# Reshaping a minibinder against a Roseobacteraceae antitoxin

Our target comes from a Roseobacteraceae protein containing an antitoxin Xre/MbcA/ParS-like toxin-binding domain: MKGNIEDLIGISLRTLQAMSESDPLDAEQSSRVWQFAEILGRVEDLMGGREEAEEWLKTPAMALDHRKPIDLLKTHAGREAVEDHLTRLEYGVYA

Our starting design is a minibinder of 64 residues: PKPPKEKKEFKLLKDILFFLLIIYEENPGISKDDIIKLGKIIIKNFKNKELKKEFMKLLKEKLK

The two are predicted to dock like this:
Amino acid sequence: MKGNIEDLIGISLRTLQAMSESDPLDAEQSSRVWQFAEILGRVEDLMGGREEAEEWLKTPAMALDHRKPIDLLKTHAGREAVEDHLTRLEYGVYA
Amino acid sequence: PKPPKEKKEFKLLKDILFFLLIIYEENPGISKDDIIKLGKIIIKNFKNKELKKEFMKLLKEKLK
Repeated sequence: MKGNIEDLIGISLRTLQAMSESDPLDAEQSSRVWQFAEILGRVEDLMGGREEAEEWLKTPAMALDHRKPIDLLKTHAGREAVEDHLTRLEYGVYA
Repeated sequence: PKPPKEKKEFKLLKDILFFLLIIYEENPGISKDDIIKLGKIIIKNFKNKELKKEFMKLLKEKLK
């Protein structure tokens, strides 16, 4: 089974441990980091704090077919589902 | 007060800090040194050296 870091940003723990601090992430890895970080910031803003965001990420959501958001973020399709859900929450709050 | 670039960079670094702490929590085999290395790699190209220093200080503090 792949580690959570590889599922989330496409780098194995082995590869990370072998890298130098001067080695760049490749384009896919960089893109996943930025996307994940942006998603986390959106969740924190919506939920009102970091602890609330962490709880939301770990709690199965009915709108996501009873799946945990943190587990969905491990695949491209799941990440899109989380982003779509966040967008609906953001517009629903303000619209 | 509106330097959007500095405010955007600060917000982004906070989000990256949150991301790194989630990675550390979700990966029992990752060491604190691994997470610190990942943080240095991610922020290497950020321009604001003072924010980068503060980011690394906060990251190390949160990993204690």

Let's walk around the site. The binder's first helix lies along a hydrophobic surface that includes target Val33, Trp34, Phe36, Ala37 and Leu40, bordered by charged residues such as Glu44, Arg50 and Lys58. A binder loop passes target Asn4 and Ile5, and the second helix follows the target from Leu16 to Leu25.

All the structures and binding effects here are computed estimates, still to be confirmed by experiment. Substitutions are always in the binder, and we compare each mutant with the best design so far, which I call the template.

## E25Y+E26K+K44P+F46L

Binder Glu25 forms a salt bridge with target Lys58, while Glu26 meets target Asn4 and Ile70. Lys44 hydrogen-bonds to the backbone of target Ser22, and Phe46 rests on target Trp34.

Were the binder to take on these substitutions, the predicted result would be a large loss of binding. Lys26 only grazes target Asn4, and the other three hold no lasting contact. Proline may also disturb the second helix.

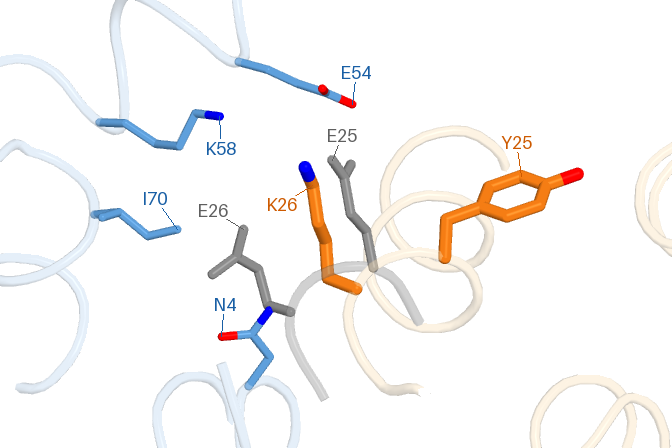
E26K and E25Y near target Asn4, Lys58 and Ile70, with old side chains gray, new ones orange and target residues blue. Throughout, dashed lines are the polar contacts of just the one model drawn; the text follows the consensus of the predictions, so the two can differ.

## F18D+L21A+E26Y+K44Y

Binder Phe18 nestles among target Leu40, Arg50, Ala53 and Glu54, and Leu21 brushes that arginine. Glu26 and Lys44 hydrogen-bond to target Asn4 and Ser22, respectively.

With these changes, the modelled binder engages the target less readily. Asp18 pairs with target Arg50 but loses Ala53 and Glu54 and approaches the negative Glu44. The tyrosines find target Met1 and Ser22. Perhaps a salt bridge cannot repay the lost packing.

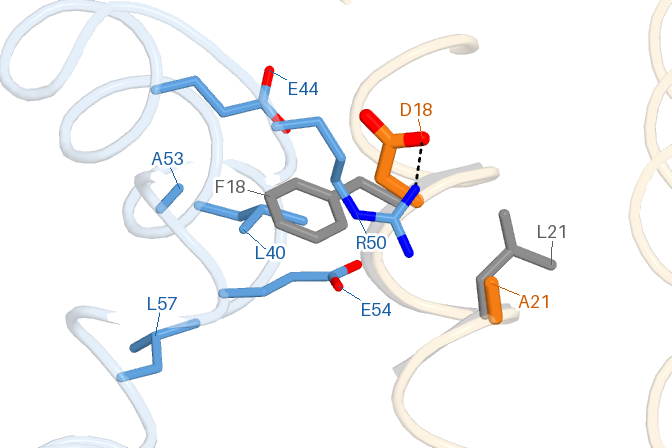
F18D and L21A beside target Leu40, Glu44 and Arg50.

## F19Q+L21T+K40I+K44Y

In the first helix, Phe19 covers target Ile9, Val33, Phe36 and Leu40, and Leu21 skims target Arg50. In the second, Lys40 pairs with target Glu21, and Lys44 bonds to target Ser22.

For this binder, the combination is predicted to hinder binding severely. Gln19 keeps only target Phe36 and Leu40, and Ile40 cannot form the salt bridge. A polar amide on a hydrophobic surface is probably part of the cost.

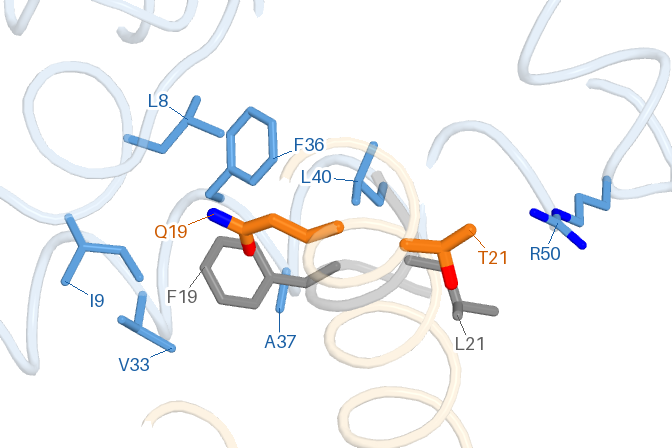
F19Q and L21T with target Val33, Phe36, Leu40 and Arg50.

## E26L+I30P+L38Y+I42D

Alongside Glu26, which meets target Asn4 and Ile70, three hydrophobic residues change. Ile30 touches target Leu13, Leu38 touches target Ile9 and Leu16, and Ile42 touches target Val33.

If the binder took on all four, we would expect much weaker binding. The mutant cannot be placed reliably, so we have no new contacts to read. Burying a charge at 42 or crowding position 38 could contribute.

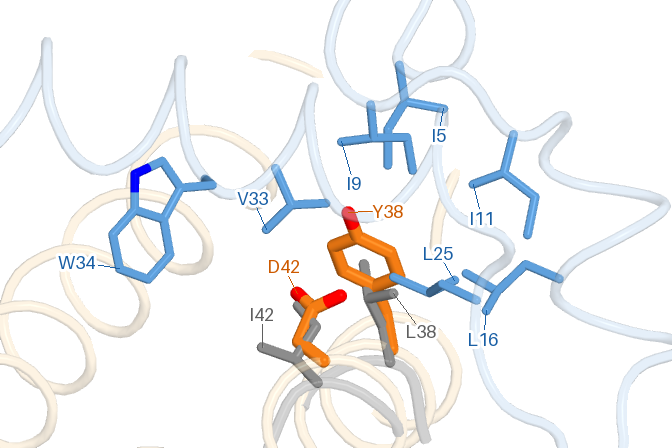
L38Y and I42D with target Ile9, Leu16 and Val33.

## D15N+K44Q

Binder Asp15 lies against target Ala37, near the like charge of Glu44. Lys44 bonds to the target backbone at Ser22.

Carrying this pair, the binder is computed to bind about as before. Asn15 still touches target Ala37, and Gln44 bonds to the backbone of target Asp23 instead. The apparent repulsion seems to cost little, and the starting design remains our template.

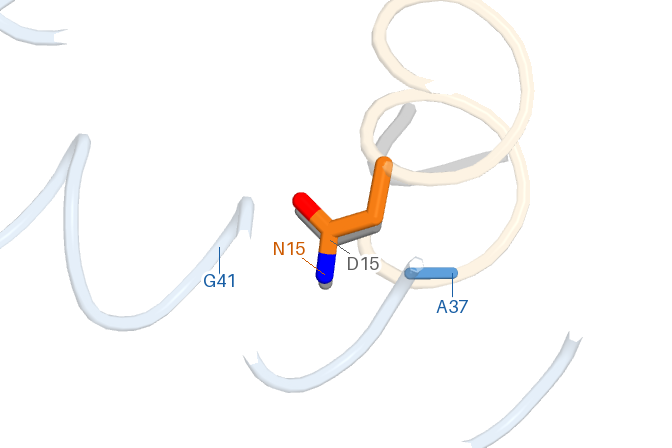
D15N next to target Ala37 and Gly41.

## I16F+F19L

These positions sit a turn apart on the first helix. Ile16 touches target Trp34, and Phe19 touches target Ile9, Val33, Phe36 and Leu40.

For this binder, the pair helps predicted binding, and the mutant becomes the template. Phe16 spans target Val33, Trp34 and Ala37, while Leu19 trades target Ile9 for Ala37. Nearby, binder Ile22 gains target Phe36, and Ile23 gains target Ile9. Redistributing the bulk may let the helix settle more snugly.

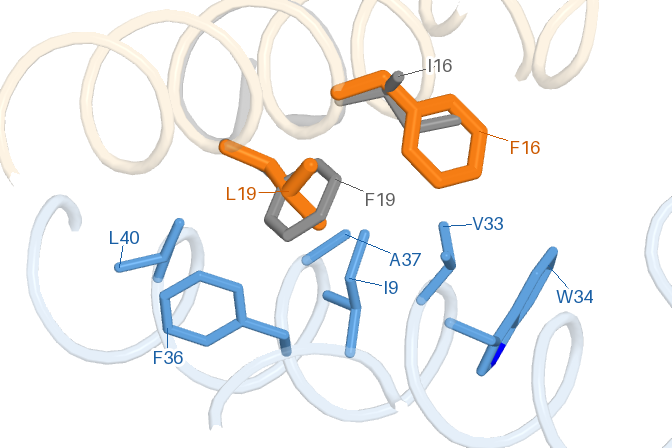
F19L and I16F against target Val33, Trp34, Phe36 and Ala37.

## F16I+L51Q

Now Phe16, lying across target Val33, Trp34 and Ala37, returns to isoleucine. Leu51, in the binder's third helix, has no regular partner.

Were the binder to adopt both, predicted binding would be essentially unchanged. Ile16 reaches only target Trp34, and binder Lys11 loses its bridge to target Asp45. This suggests that Leu19 supplies much of the preceding gain, provided L51Q is silent. The template keeps Phe16.

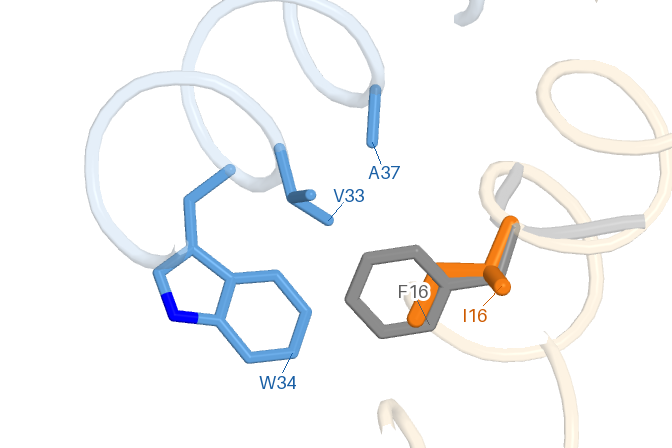
F16I beside target Val33, Trp34 and Ala37.

## K11F+D15E+F18A+I42V

Binder Lys11 pairs with target Asp45, Asp15 touches target Ala37, and Ile42 touches target Val33. Phe18 fills the patch around target Leu40 and Arg50.

So altered, the binder is predicted to bind far less readily. Phe11 finds no steady partner, Ala18 retains only target Arg50, and Glu15 packs more widely but stays near target Glu44. Val42 keeps its contact. Losing both the ring and the salt bridge plausibly outweighs the added packing.

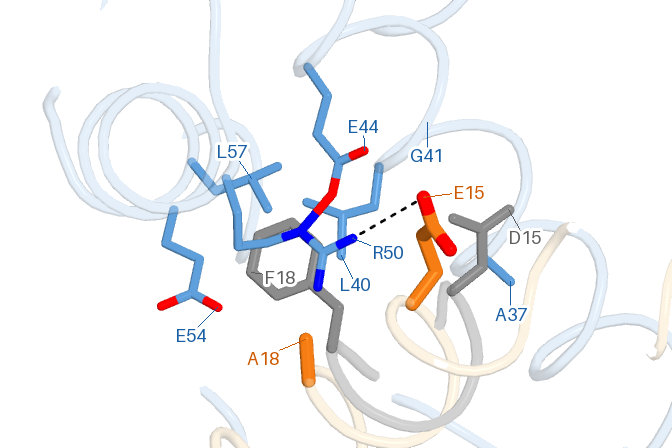
D15E and F18A near target Ala37, Leu40, Glu44 and Arg50.

## L12Y+F16L+E26A+K37M

Binder Leu12 and Phe16 share target Trp34. In this template, Glu26 meets target Asn4, Leu8 and Ile70 and pairs with Lys74. Binder Lys37 hydrogen-bonds to the target backbone at Leu16, Gln17 and Met19.

This set greatly hinders computed binding. Tyr12 and Leu16 touch only target Trp34, and Ala26 keeps just its backbone bond. Met37 rests on target Ser20 and Glu21 but cannot donate lysine's hydrogen bonds, a likely contributor.

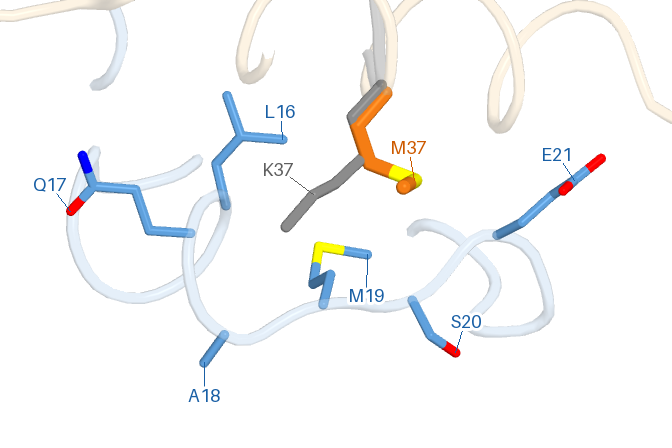
K37M alongside target Leu16, Gln17, Met19 and Glu21.

## E26M+K44Q

We return to binder Glu26, with its packing and its bridge to target Lys74, and to Lys44, on target Ser22.

Should the binder take on this pair, we would expect no real change in binding, so the template stays. Met26 loses the bridge but preserves contact with target Asn4, Leu8 and Ile70, while Gln44 bonds to target Asp23. Packing may therefore matter more than charge at 26.

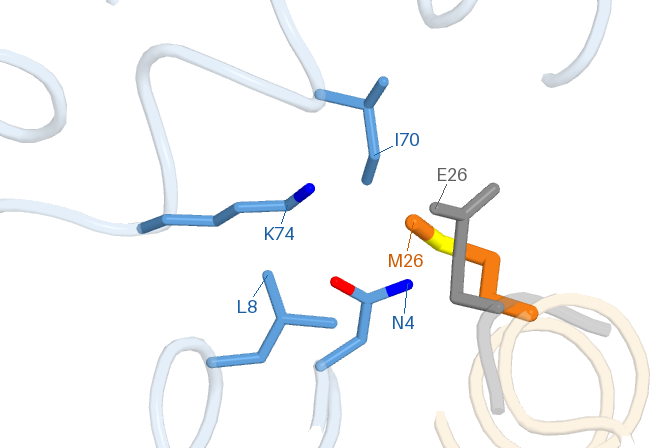
E26M among target Asn4, Leu8, Ile70 and Lys74.

## F18E+L19M+D34V+K37M

Binder Phe18 and Leu19 share target Leu40, with Leu19 also reaching target Val33, Phe36 and Ala37. Asp34 hydrogen-bonds to target Gln17, and Lys37 to the target backbone around it.

With these four, the modelled binder holds the target much less readily. Glu18 pairs with target Arg50 but sits near Glu44, and neither Glu18 nor Met19 reaches target Leu40. Val34 and Met37 replace hydrogen bonds with packing. Both helices probably lose some grip.

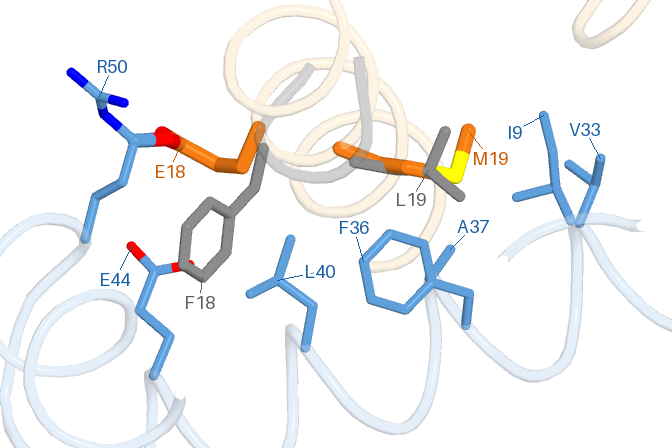
L19M and F18E with target Phe36, Leu40, Glu44 and Arg50.

## I30L+L38V

Binder Ile30, in the loop, leans on target Leu13. Leu38, in the second helix, leans on target Leu16.

For this binder, the pair hinders predicted binding. Both contacts survive, and Leu30 even adds target Ile5, although binder Asp34 loses its hydrogen bond to target Gln17. That loss might matter, but the contacts offer no clear explanation.

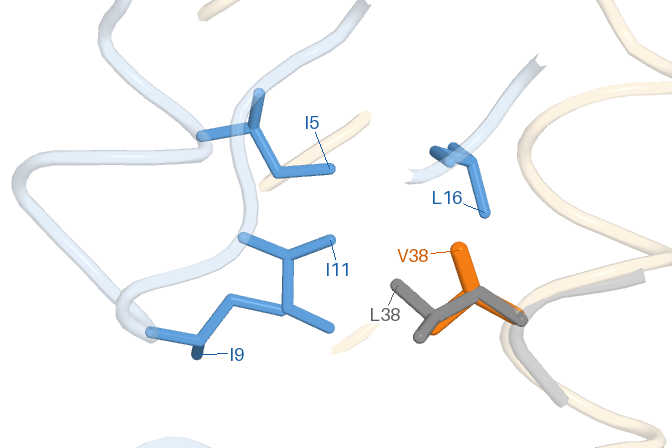
L38V near target Ile5, Ile9, Ile11 and Leu16.

## I22E+I23F

Toward the end of the first helix, Ile22 touches target Phe36, and Ile23 touches target Ile5 and Ile9.

Were the binder to acquire both, the computed result would be a steep loss of binding. Glu22 pairs with target Lys58, Phe23 keeps only target Ile5, and the whole binder shifts, drawing Phe16 off target Trp34 and Ala37. The added charge, the added bulk or both seem to unseat the helix.

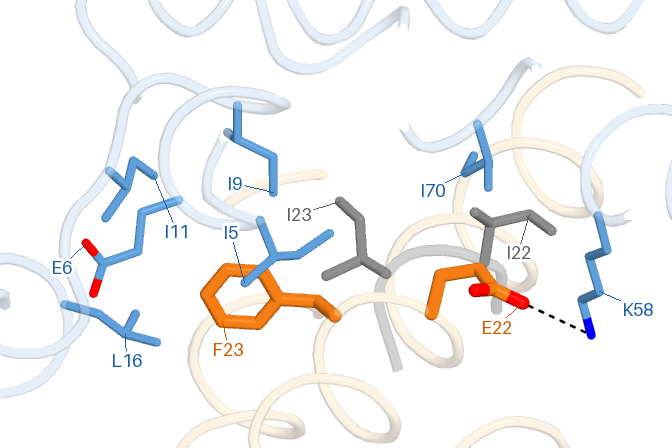
I23F and I22E with target Ile5, Ile9 and Lys58.

## F18D+N27L+K37W+I41W

Binder Phe18 occupies the patch by target Leu40, and Ile41 lies against target Met19, Glu21 and Leu25. Asn27 bonds to the target backbone at Asn4 and Ile5, as Lys37 does around target Gln17.

Thus changed, the binder is expected to bind far less readily. No dependable arrangement emerges, so I can only suggest that lost anchors and two bulky tryptophans spoil the fit.

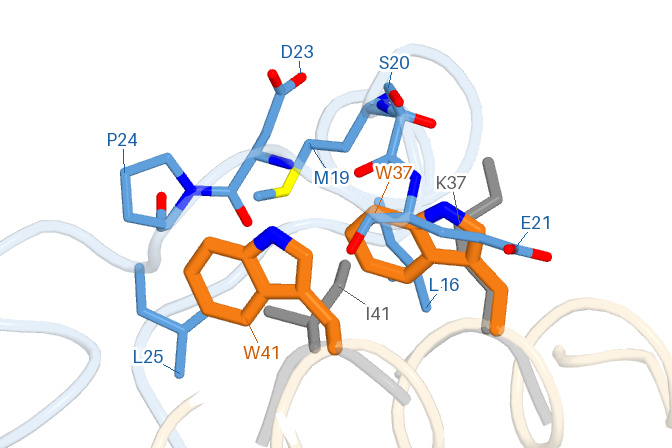
I41W and K37W, laid onto the template's pose, near target Met19, Glu21 and Leu25.

## E25R+G29M

Binder Glu25 pairs with target Lys58, and Gly29, in the loop, just brushes target Leu13.

This pair is roughly binding-neutral in the prediction, and we keep the template. Arg25 switches partners to target Glu54, while Met29 skims target Met1 and Leu13. With both charges within reach, position 25 can apparently carry either sign.

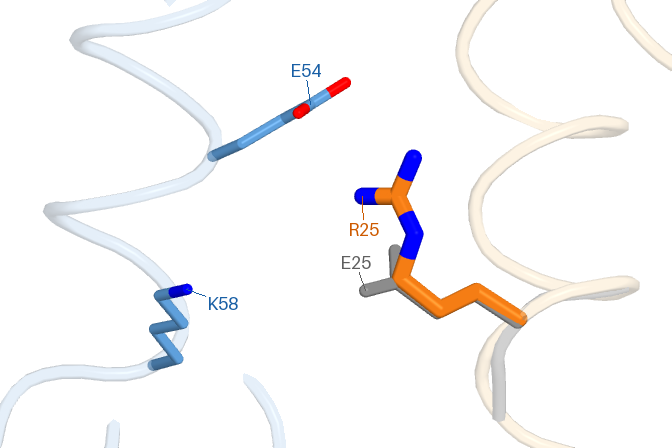
E25R beside target Glu54 and Lys58.

## L19Y+E26D

Binder Leu19 sits on target Val33, Phe36, Ala37 and Leu40. Glu26 reaches target Asn4, Leu8, Ile70 and Lys74.

If the binder took on these two, predicted binding would fall sharply. Tyr19 touches the same residues as the original phenylalanine, and binder Ile22 and Ile23 lose target Phe36 and Ile9. Asp26 has no stable contact. Tyrosine may prop the helix up, and aspartate may be too short, but we cannot separate the effects.

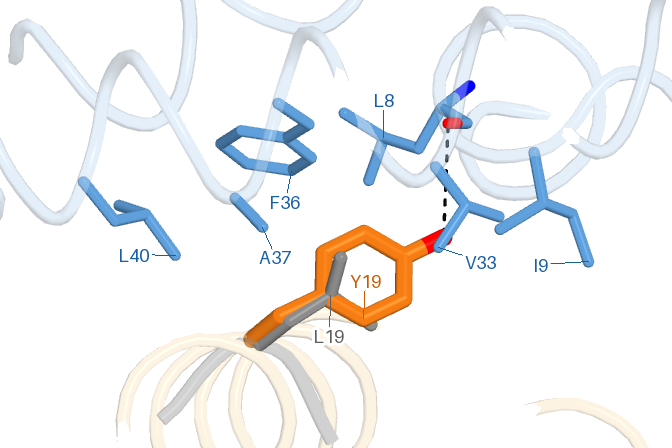
L19Y against target Ile9, Val33, Phe36 and Leu40.

## P3E+N27T+G29E+N45Q

Binder Pro3 and Asn45 have no consistent partners. Asn27 bonds to the backbone of target Asn4 and Ile5, and Gly29 grazes target Leu13.

With these substitutions, the modelled binder binds the target more readily and becomes our template. Gln45 packs against target Trp34 and hydrogen-bonds to it, Glu29 reaches target Met1, and Thr27 keeps the bond to target Ile5. Glu3 remains free. The new contacts plausibly extend the interface, though no single substitution can claim the credit.

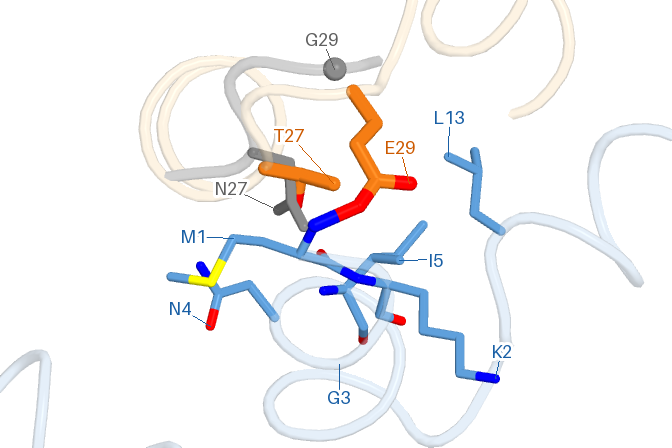
N27T and G29E near target Met1, Asn4, Ile5 and Leu13.

## F18L+E25G

Binder Phe18 still covers target Leu40, Arg50, Ala53 and Glu54, and Glu25 still pairs with target Lys58.

For this binder, the pair is computed to hinder binding. Leu18 loses target Ala53, and Gly25 gives up the salt bridge. Leucine may fill the patch less completely, and glycine may loosen the helix.

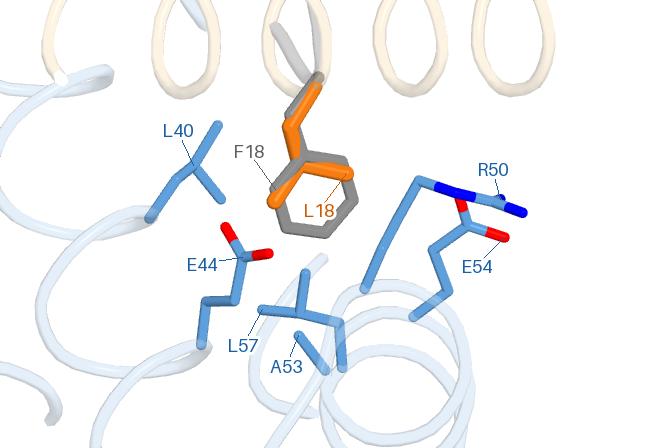
F18L among target Leu40, Arg50, Ala53 and Glu54.

## P3E+I16F+F19L+N27T+G29E+N45Q

The best design overall carries these six substitutions: PKEPKEKKEFKLLKDFLFLLLIIYEETPEISKDDIIKLGKIIIKQFKNKELKKEFMKLLKEKLK

It is predicted to bind far better than the starting design, and its interface is modelled with confidence.

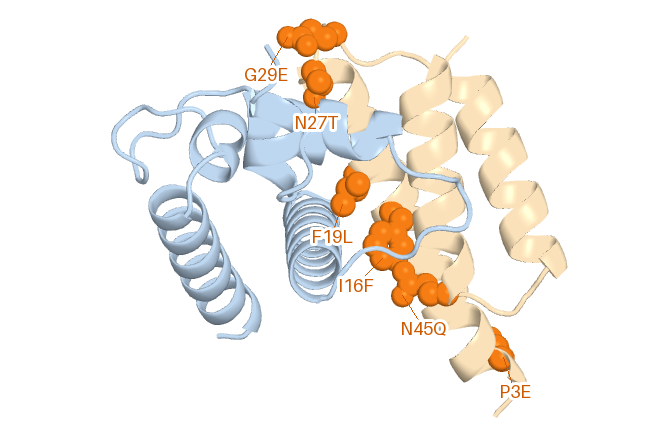
The whole final complex, with the target pale blue, the binder pale orange and side chains that differ from the start as orange spheres.

So what does this target want? Because the substitutions come in groups, our reading of each position is an inference. The predictions favor a closely fitted hydrophobic face on the binder's first helix: phenylalanine at 18, leucine at 19, phenylalanine or isoleucine at 16, and isoleucines at 22 and 23. Position 26 suits a long, flexible side chain, glutamate or methionine, that reaches target Leu8 and Ile70.

Beyond that helix, they favor hydrogen bonds from binder Lys37 to the target backbone and from Asp34 to target Gln17, supported by the binder's aliphatic Ile30, Leu38, Ile41 and Ile42. Binder Thr27, Glu29 and Gln45 do well together, reaching target Ile5, Met1 and Trp34. There is some freedom too, with asparagine tolerated at 15, arginine at 25 and glutamine at 44.

The predictions disfavor designs that shrink or charge position 18, put polar groups at 19, bring acids to 22 or 42, strip the amine from 37, or crowd 23, 38 or 41 with aromatic rings. Above all, they favor keeping the hydrophobic packing over trading it for a new salt bridge.